# A helical minibinder for a DUF503 protein

Target, a DUF503 domain-containing protein from Chloroflexota: MIVSVCKLFLILPSRSLKDKRRIVRSLTEKAASRFRISVSEVDSNDVPAAAVIGMSSVSSESRHANSIIDRAIEFIQAERPDIEMMDVERETLTGF

Starting binder, 63 residues: QSEEERERRERRIRKFMERMQKVIQKLLKKLKKVTSPEDRRKLIRRLKKAYKVATRVLEALEQ

Here is the predicted structure of the unmutated complex.
């Protein structure tokens, strides 16, 4: 069993926590639905201008698991070009 | 007023700033190695954004 994981450090155009939560919820729900993966805000923040999004994909093959995460990242960038993706941390977990 | 809420907020802002500092260092390292004018322009734009946002977040601590 292979698990591909990432954390995205996003800078958002939101001015309030309410605006941030609306943007983050929309992105996470769309990405999870489109790719059938786990997507959630992680590292809880009280900063309106930023979010950390965690994503994970499970597969029997590393190529497939990583490809799904690659496509999800591209989807987020295309869906919200007004968001800056400042950093991407990736890991492929094997041996399960 | 909750002292716990203020401490949690300050802790989260500190973690944000630490994460941003790591990102800035990564960008500076990439800037030293970049050869494409297009990629150089992208790196500089991202650095400018990082500093602007970091300043804005620090200003929020004054409130």
């Amino acid at each position: 069993m292979i698990v591909s994981v990432c954390k995205l450090f996003l800078i958002l155009p939101s001015r309030s926590l309410k605006d941030k939560r609306r943007i983050v919820r929309s992105l996470t729900e769309k990405a999870a639905s489109r790719f059938r993966i786990s997507v959630s805000e992680v590292d809880s923040n009280d900063v309106p201008a930023a979010a950390v999004i965690g994503m994970s994909s499970v597969s029997s093959e590393s190529r497939h698991a990583n490809s799904i995460i690659d496509r999800a990242i591209e989807f987020i960038q295309a869906e919200r070009p007004d968001i800056e993706m400042m950093d991407v941390e990736r890991e492929t977990l094997t041996g399960f | 007023q909750s002292e716990e809420e203020r401490e949690r907020r300050e802790r989260r802002i500190r973690k944000f700033m630490e994460r941003m500092q790591k990102v800035i260092q990564k960008l500076l390292k990439k800037l030293k190695k970049v050869t494409s004018p297009e990629d150089r322009r992208k790196l500089i734009r991202r650095l400018k954004k990082a500093y602007k946002v970091a300043t804005r977040v620090l200003e929020a601590l004054e409130q």

The target site centered on the nonpolar strand residues Phe9, Ile11, Ala50 and Met86, beside a loop bearing Val47, Pro48 and Ala49. Its rim was acidic, with Asp43, Asp46, Asp82, Glu84, Asp87 and Glu89. The binder faced it with two helices.

Every structure and binding effect described here was predicted by computation, not measured. Each variant was built from and compared with the incumbent, the best design so far. Mutated positions always belong to the binder, and their contact partners to the target.

## The nonpolar center

The first variant combined M20V, V23A, K49I and V53I. Met20 had touched Phe9, and Val23 had touched Phe9, Met86 and Asp87; Val53 had rested on Ile11, which Lys49 only grazed. The calculation strongly disfavored the set. No reliable docking emerged, so contacts could not explain the result.

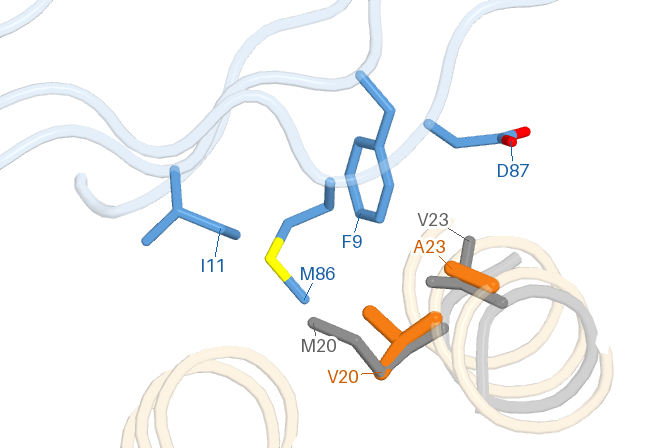
V23A and M20V overlaid on the earlier pose near target Phe9, Ile11, Met86 and Asp87, with old side chains gray, new ones orange and target residues blue. The close-ups each come from a single predicted structure, whose polar contacts are dashed; the discussion ignores those that don't recur across predictions.

F16L and V23F changed Phe16, which lay against Phe9 and Ala50, and Val23, over Phe9, Met86 and Asp87. The pair was predicted to boost binding and became the incumbent. The binder shifted, placing Leu16 on Val47 and Ala50 and Phe23 on Glu84 and Met86, while its Arg19 traded a salt bridge with Asp43 for one with Asp87. Moving the ring along the helix may have improved the fit, though neither mutation was isolated here.

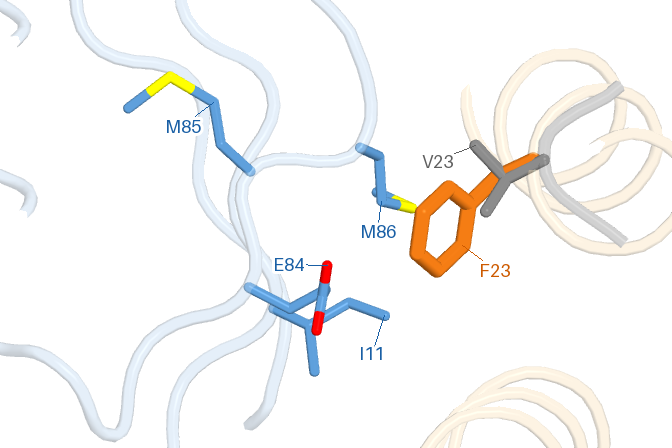
V23F near target Ile11, Glu84 and Met86, with the old binder overlaid on the new pose.

V53L lengthened a valine that now touched Ala49. The calculation favored it, and it was carried forward. Leu53 reached Ile11, Ala49, Ala50 and Met86. Leucine branches farther from the backbone than valine, which probably let it fill this nonpolar patch.

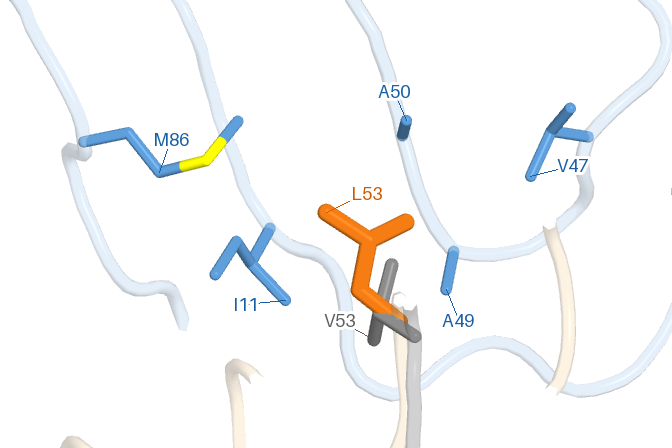
V53L among target Ile11, Val47, Ala49, Ala50 and Met86.

Next came M20I and F23L. Met20 had brushed Met86, while Phe23 now covered Ile11, Glu84 and Met86. Predicted binding diminished. In a shifted pose, both new residues met Phe9, Leu23 also touched Met86 and Asp87, and binder Arg19 lost its bridge to Asp87. The ring may have helped hold the earlier position.

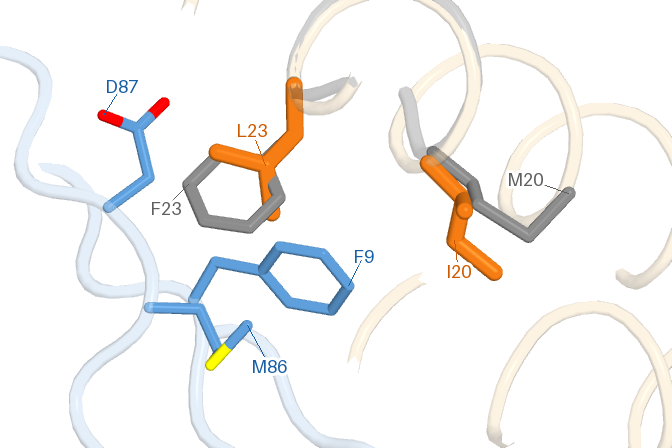
F23L and M20I near target Phe9, Met86 and Asp87, with the old binder overlaid on the new pose.

## Around target Glu84 and Met86

R46T replaced an arginine that formed a salt bridge with Glu84. Predicted binding was essentially unchanged, and the incumbent stayed. Thr46 hydrogen-bonded to Glu84 while binder Lys49 took over the salt bridge, plausibly an even exchange.

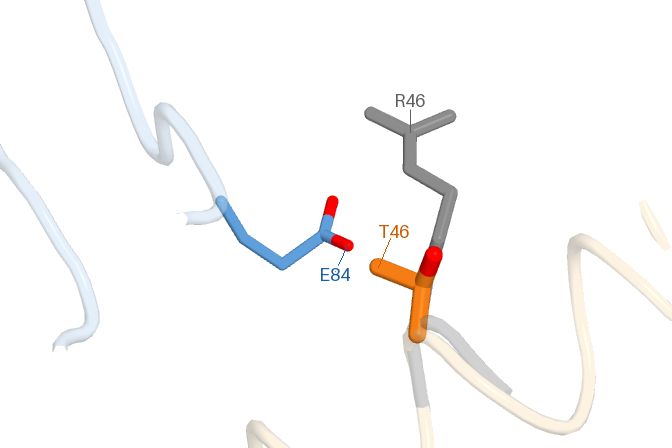
R46T beside target Glu84.

L16T, M20I, L53V and A60L came together. Leu16 had touched Val47 and Ala50, and Leu53 had filled its patch; Met20 had grazed Met86, and Ala60 had skimmed Asp46 and Val47. The calculation disfavored this variant. Thr16 hydrogen-bonded to Asn45 but left Ala50, Ile20 met Met86, Leu60 met Val47, and Val53 kept only Ala49. Lost nonpolar coverage probably outweighed the additions.

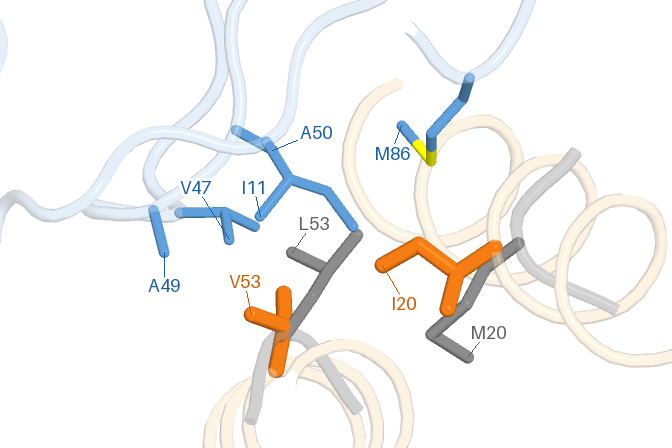
L53V and M20I near target Ile11, Ala49, Ala50 and Met86.

Another variant carried Q21N, F23L, A50G and R56M. Gln21 had no lasting partner, Phe23 covered Ile11, Glu84 and Met86, binder Ala50 grazed Ile11, and Arg56 lay on Ala49 near target Arg15. These mutations were predicted to diminish binding. Met56 kept Ala49, but the binder moved, Leu23 again settled toward Phe9, and binder Leu53 left Ala49. Losing the ring may have contributed, as may glycine's tendency to loosen helices.

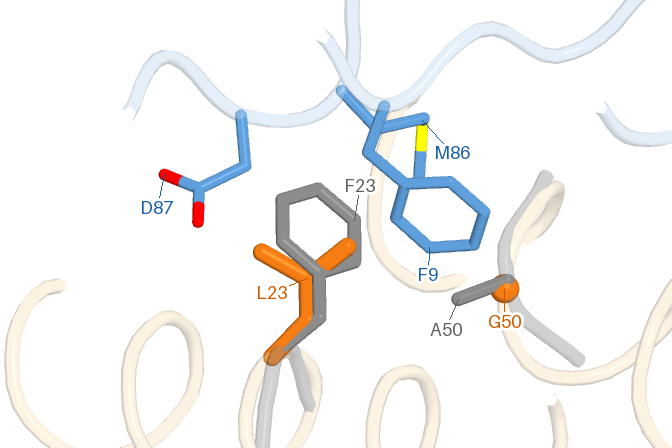
F23L and A50G near target Phe9, Met86 and Asp87, with the old binder overlaid on the new pose.

R9L, F23T, R46K and R56M replaced the same Phe23 and Arg56, along with Arg9 and Arg46, which bridged to Asp46 and Glu84 respectively. The calculation showed no clear preference, so the incumbent remained. In a shifted pose, Leu9 touched Asp46, Thr23 met Phe9 and Met86, and Lys46 hydrogen-bonded to the Met85 backbone. That bond, or relief of repulsion from target Arg15, may have offset losing the ring.

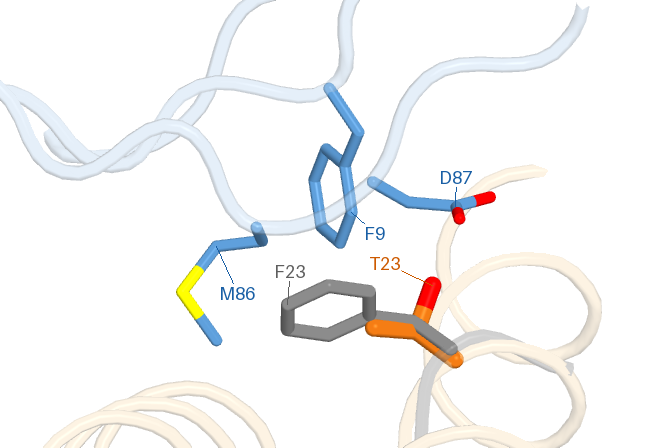
F23T near target Phe9, Met86 and Asp87, with the old binder overlaid on the new pose.

F23L was then made alone, removing the ring from Ile11, Glu84 and Met86. Predicted binding diminished sharply. Leu23 retained only Met86, suggesting that this pose needed a broad side chain and that hydrophobicity was not enough.

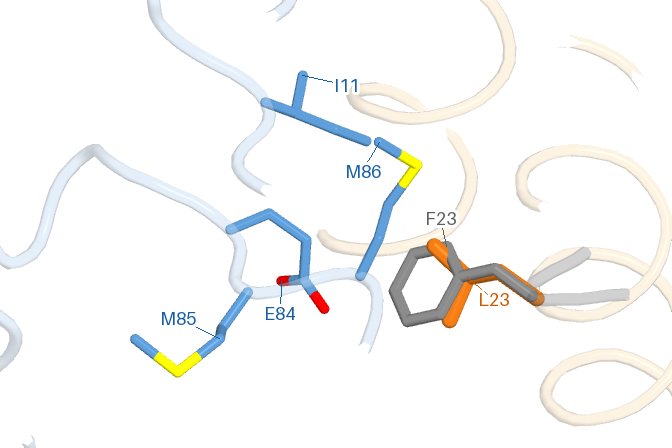
F23L beside target Ile11, Glu84, Met85 and Met86.

## The binder's loop and the site's rim

T35S altered a loop residue with no persistent target contact. It left predicted binding about level and was not kept. Ser35 likewise found no partner, as expected for a conservative change outside the interface.

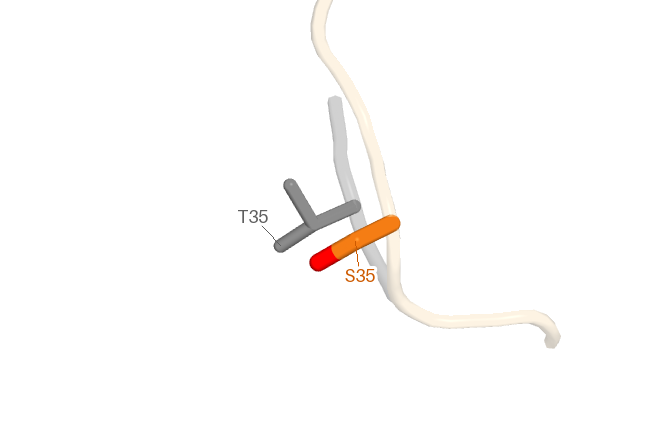
T35S, with no target residue near enough to draw.

R12K, I13S, R19P and L53E spanned both helices. Arg12 had touched Asp43 and hydrogen-bonded to the Ser44 backbone, Ile13 had brushed Asp46 and Val47, Arg19 had touched Phe9 and bridged to Asp87 and Glu89, and Leu53 had occupied its patch. The variant was heavily disfavored by the calculation. The hydrogen bond and those bridges disappeared, and Glu53 touched only Ala49. A proline within a helix and a charge facing nonpolar surface were both plausible liabilities.

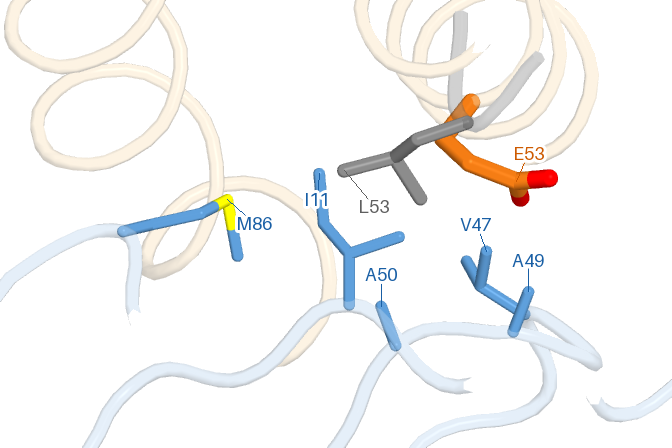
L53E among target Ile11, Val47, Ala49, Ala50 and Met86.

R9M, R46T, R56M and A60M followed. Arg9 had paired with Asp46 and Arg46 with Glu84; Arg56 had rested on Ala49 near target Arg15, and Ala60 had scarcely reached Asp46 and Val47. Predicted to boost binding, this set became the incumbent. Met9 touched Asn45, Met56 covered Pro48 and Ala49, and Met60 lay on Asp46 and Val47. Binder Thr46 and Lys49 again shared Glu84. Since R46T alone had been neutral, the gain probably involved fuller coverage of the target loop and less repulsion, though no single methionine could be credited.

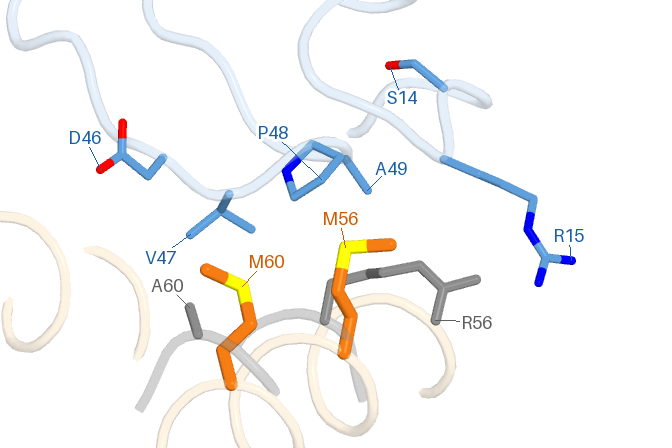
R56M and A60M near target Arg15, Asp46, Val47, Pro48 and Ala49.

R19K exchanged the arginine that lay on Phe9 and bridged to Asp87 and Glu89. The calculation favored lysine, which was retained. Lys19 preserved those contacts and also nestled against Asp87, while binder Lys15 reached Phe9 and Glu89 despite approaching the like-charged target Lys7. The slimmer side chain may have made room for its neighbor.

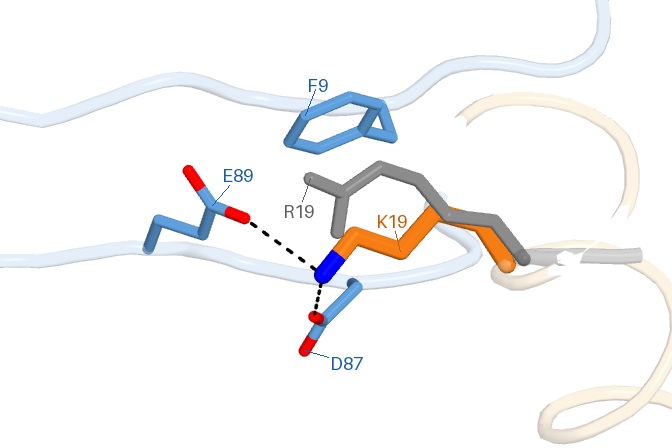
R19K beside target Phe9, Asp87 and Glu89.

## The strand face and its edges

L53I changed the branching of the residue touching Ile11, Ala49, Ala50 and Met86. It was predicted to diminish binding greatly. Ile53 kept Ile11 and Ala49 but missed Ala50 and Met86. Like valine, isoleucine branches next to the backbone, and it apparently could not match leucine's reach.

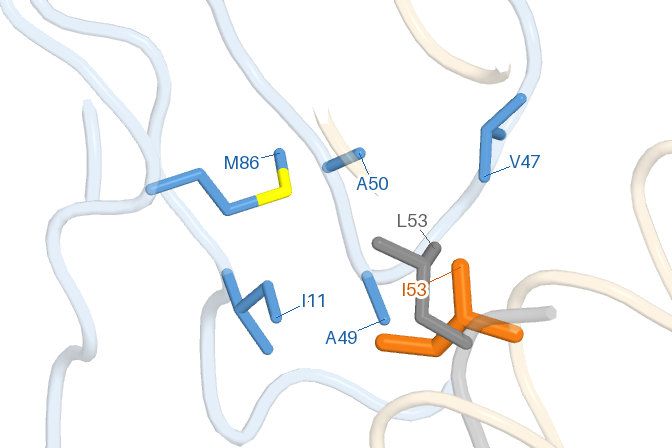
L53I among target Ile11, Val47, Ala49, Ala50 and Met86.

R12N, K19L, F23L and K49A were combined. Arg12 had engaged Asp43 and Ser44; Lys19, Phe9, Asp87 and Glu89; Phe23, Ile11, Glu84 and Met86; and Lys49, Glu84 and the Asp82 backbone. The calculation strongly disfavored the result. The binder shifted, both new leucines met Phe9 and Val88, Ala49 touched Ile11 and Glu84, and Asn12 had no steady partner. Removing positive charges opposite the acidic rim probably compounded the loss of the ring.

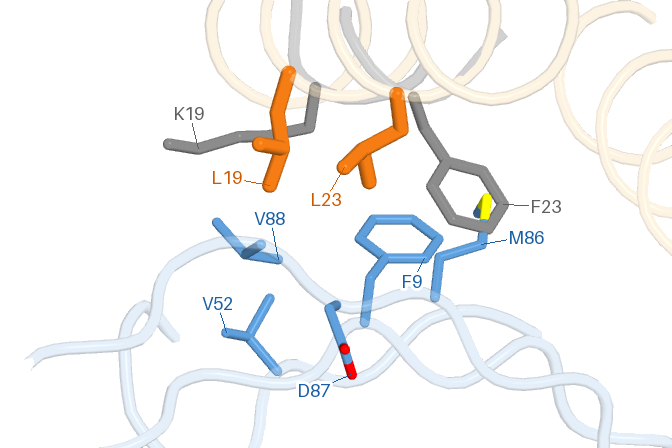
F23L and K19L near target Phe9, Met86, Asp87 and Val88, with the old binder overlaid on the new pose.

The next variant held K15M, L16F, A50I and L53V. Lys15 had contacted Phe9 and Glu89, Leu16 had touched Val47 and Ala50, binder Ala50 had skimmed Ile11, and Leu53 had filled its patch. Predicted binding diminished steeply. Phe16 spread widely, including over Phe9, Ile11 and Met86, but Met15 lacked the salt bridge, Ile50 found no stable partner, and Val53 missed Ala50 and Met86. The added contacts seemingly could not replace those lost.

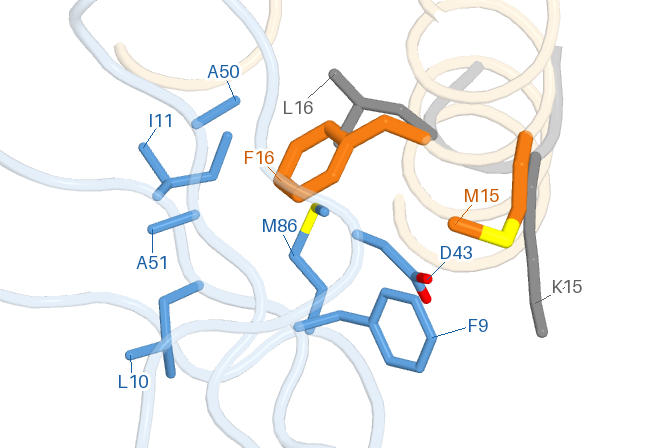
L16F and K15M near target Phe9, Ile11, Asp43, Ala50 and Met86.

M9I, L16F, F23Y and L53I replaced Met9, which touched Asn45, and the residues covering the nonpolar center: Leu16, Phe23 and Leu53. The calculation disfavored them by a wide margin. Ile9 lost contact, Phe16 met Ala50 and Met86, and Tyr23 hydrogen-bonded to Glu84, which binder Lys49 released. Ile53 again fell short, and its earlier solo result suggested it could explain much of the decline.

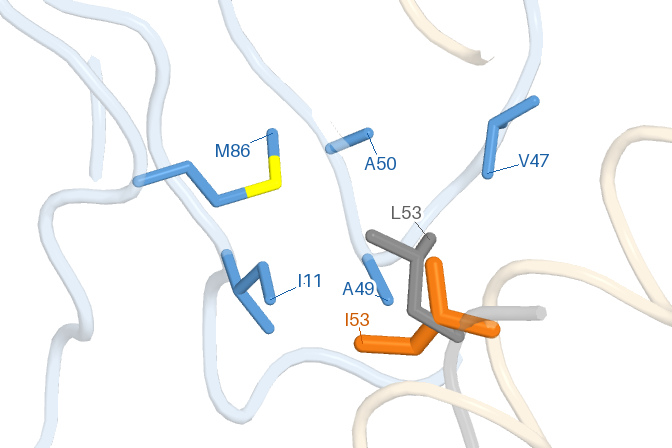
L53I near target Ile11, Val47, Ala49, Ala50 and Met86.

T46N replaced the threonine that touched and hydrogen-bonded to Glu84. This mutation was predicted to diminish binding. Asn46 made the same kinds of contact, so the contacts offered no explanation.

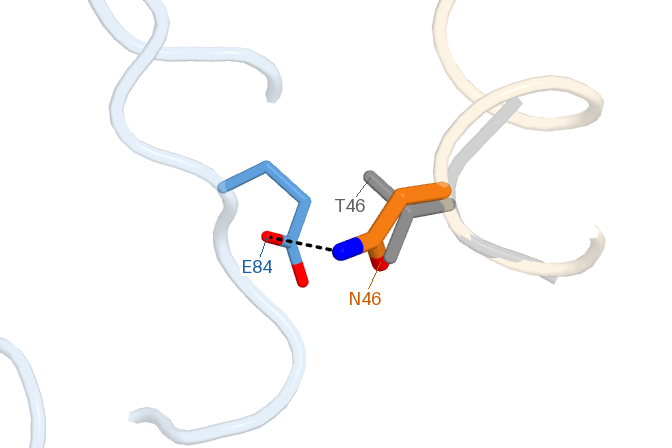
T46N beside target Glu84.

## The whole interface

The best design carried R9M, F16L, R19K, V23F, R46T, V53L, R56M and A60M, and the calculation strongly favored it over the start.

Its sequence: QSEEERERMERRIRKLMEKMQKFIQKLLKKLKKVTSPEDRRKLIRTLKKAYKLATMVLEMLEQ

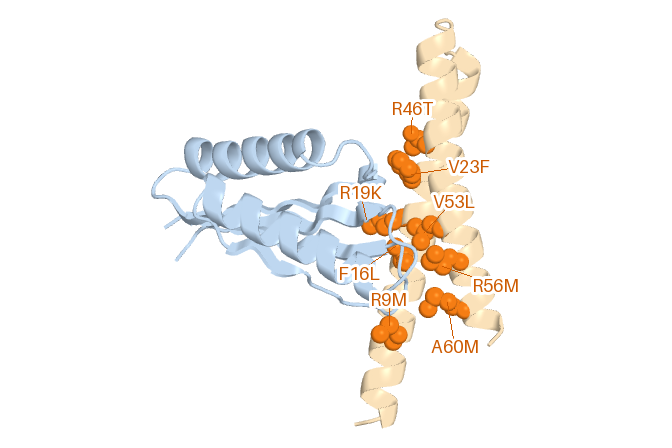
The final complex, with the target pale blue, the binder pale orange and side chains that differ from the start as orange spheres.

The predictions favored precisely shaped nonpolar side chains at the center. The clearest cases were binder Leu53, reaching target Ala50 and Met86, and Phe23, spanning target Ile11, Glu84 and Met86. Leucine at 16 and methionines at 9, 56 and 60 suited the target loop, although their support came only from combinations.

At the acidic rim, the predictions favored lysine over arginine at 19, accompanied in the best design by binder Arg12, Lys15 and Lys49. Position 46 accepted threonine or arginine. The isolated changes to avoid were valine or isoleucine at 53, leucine at 23 and asparagine at 46. Also disfavored were combinations that put proline or glycine in a helix, placed a charge at 53, or removed the charges at 12, 19 and 49 together.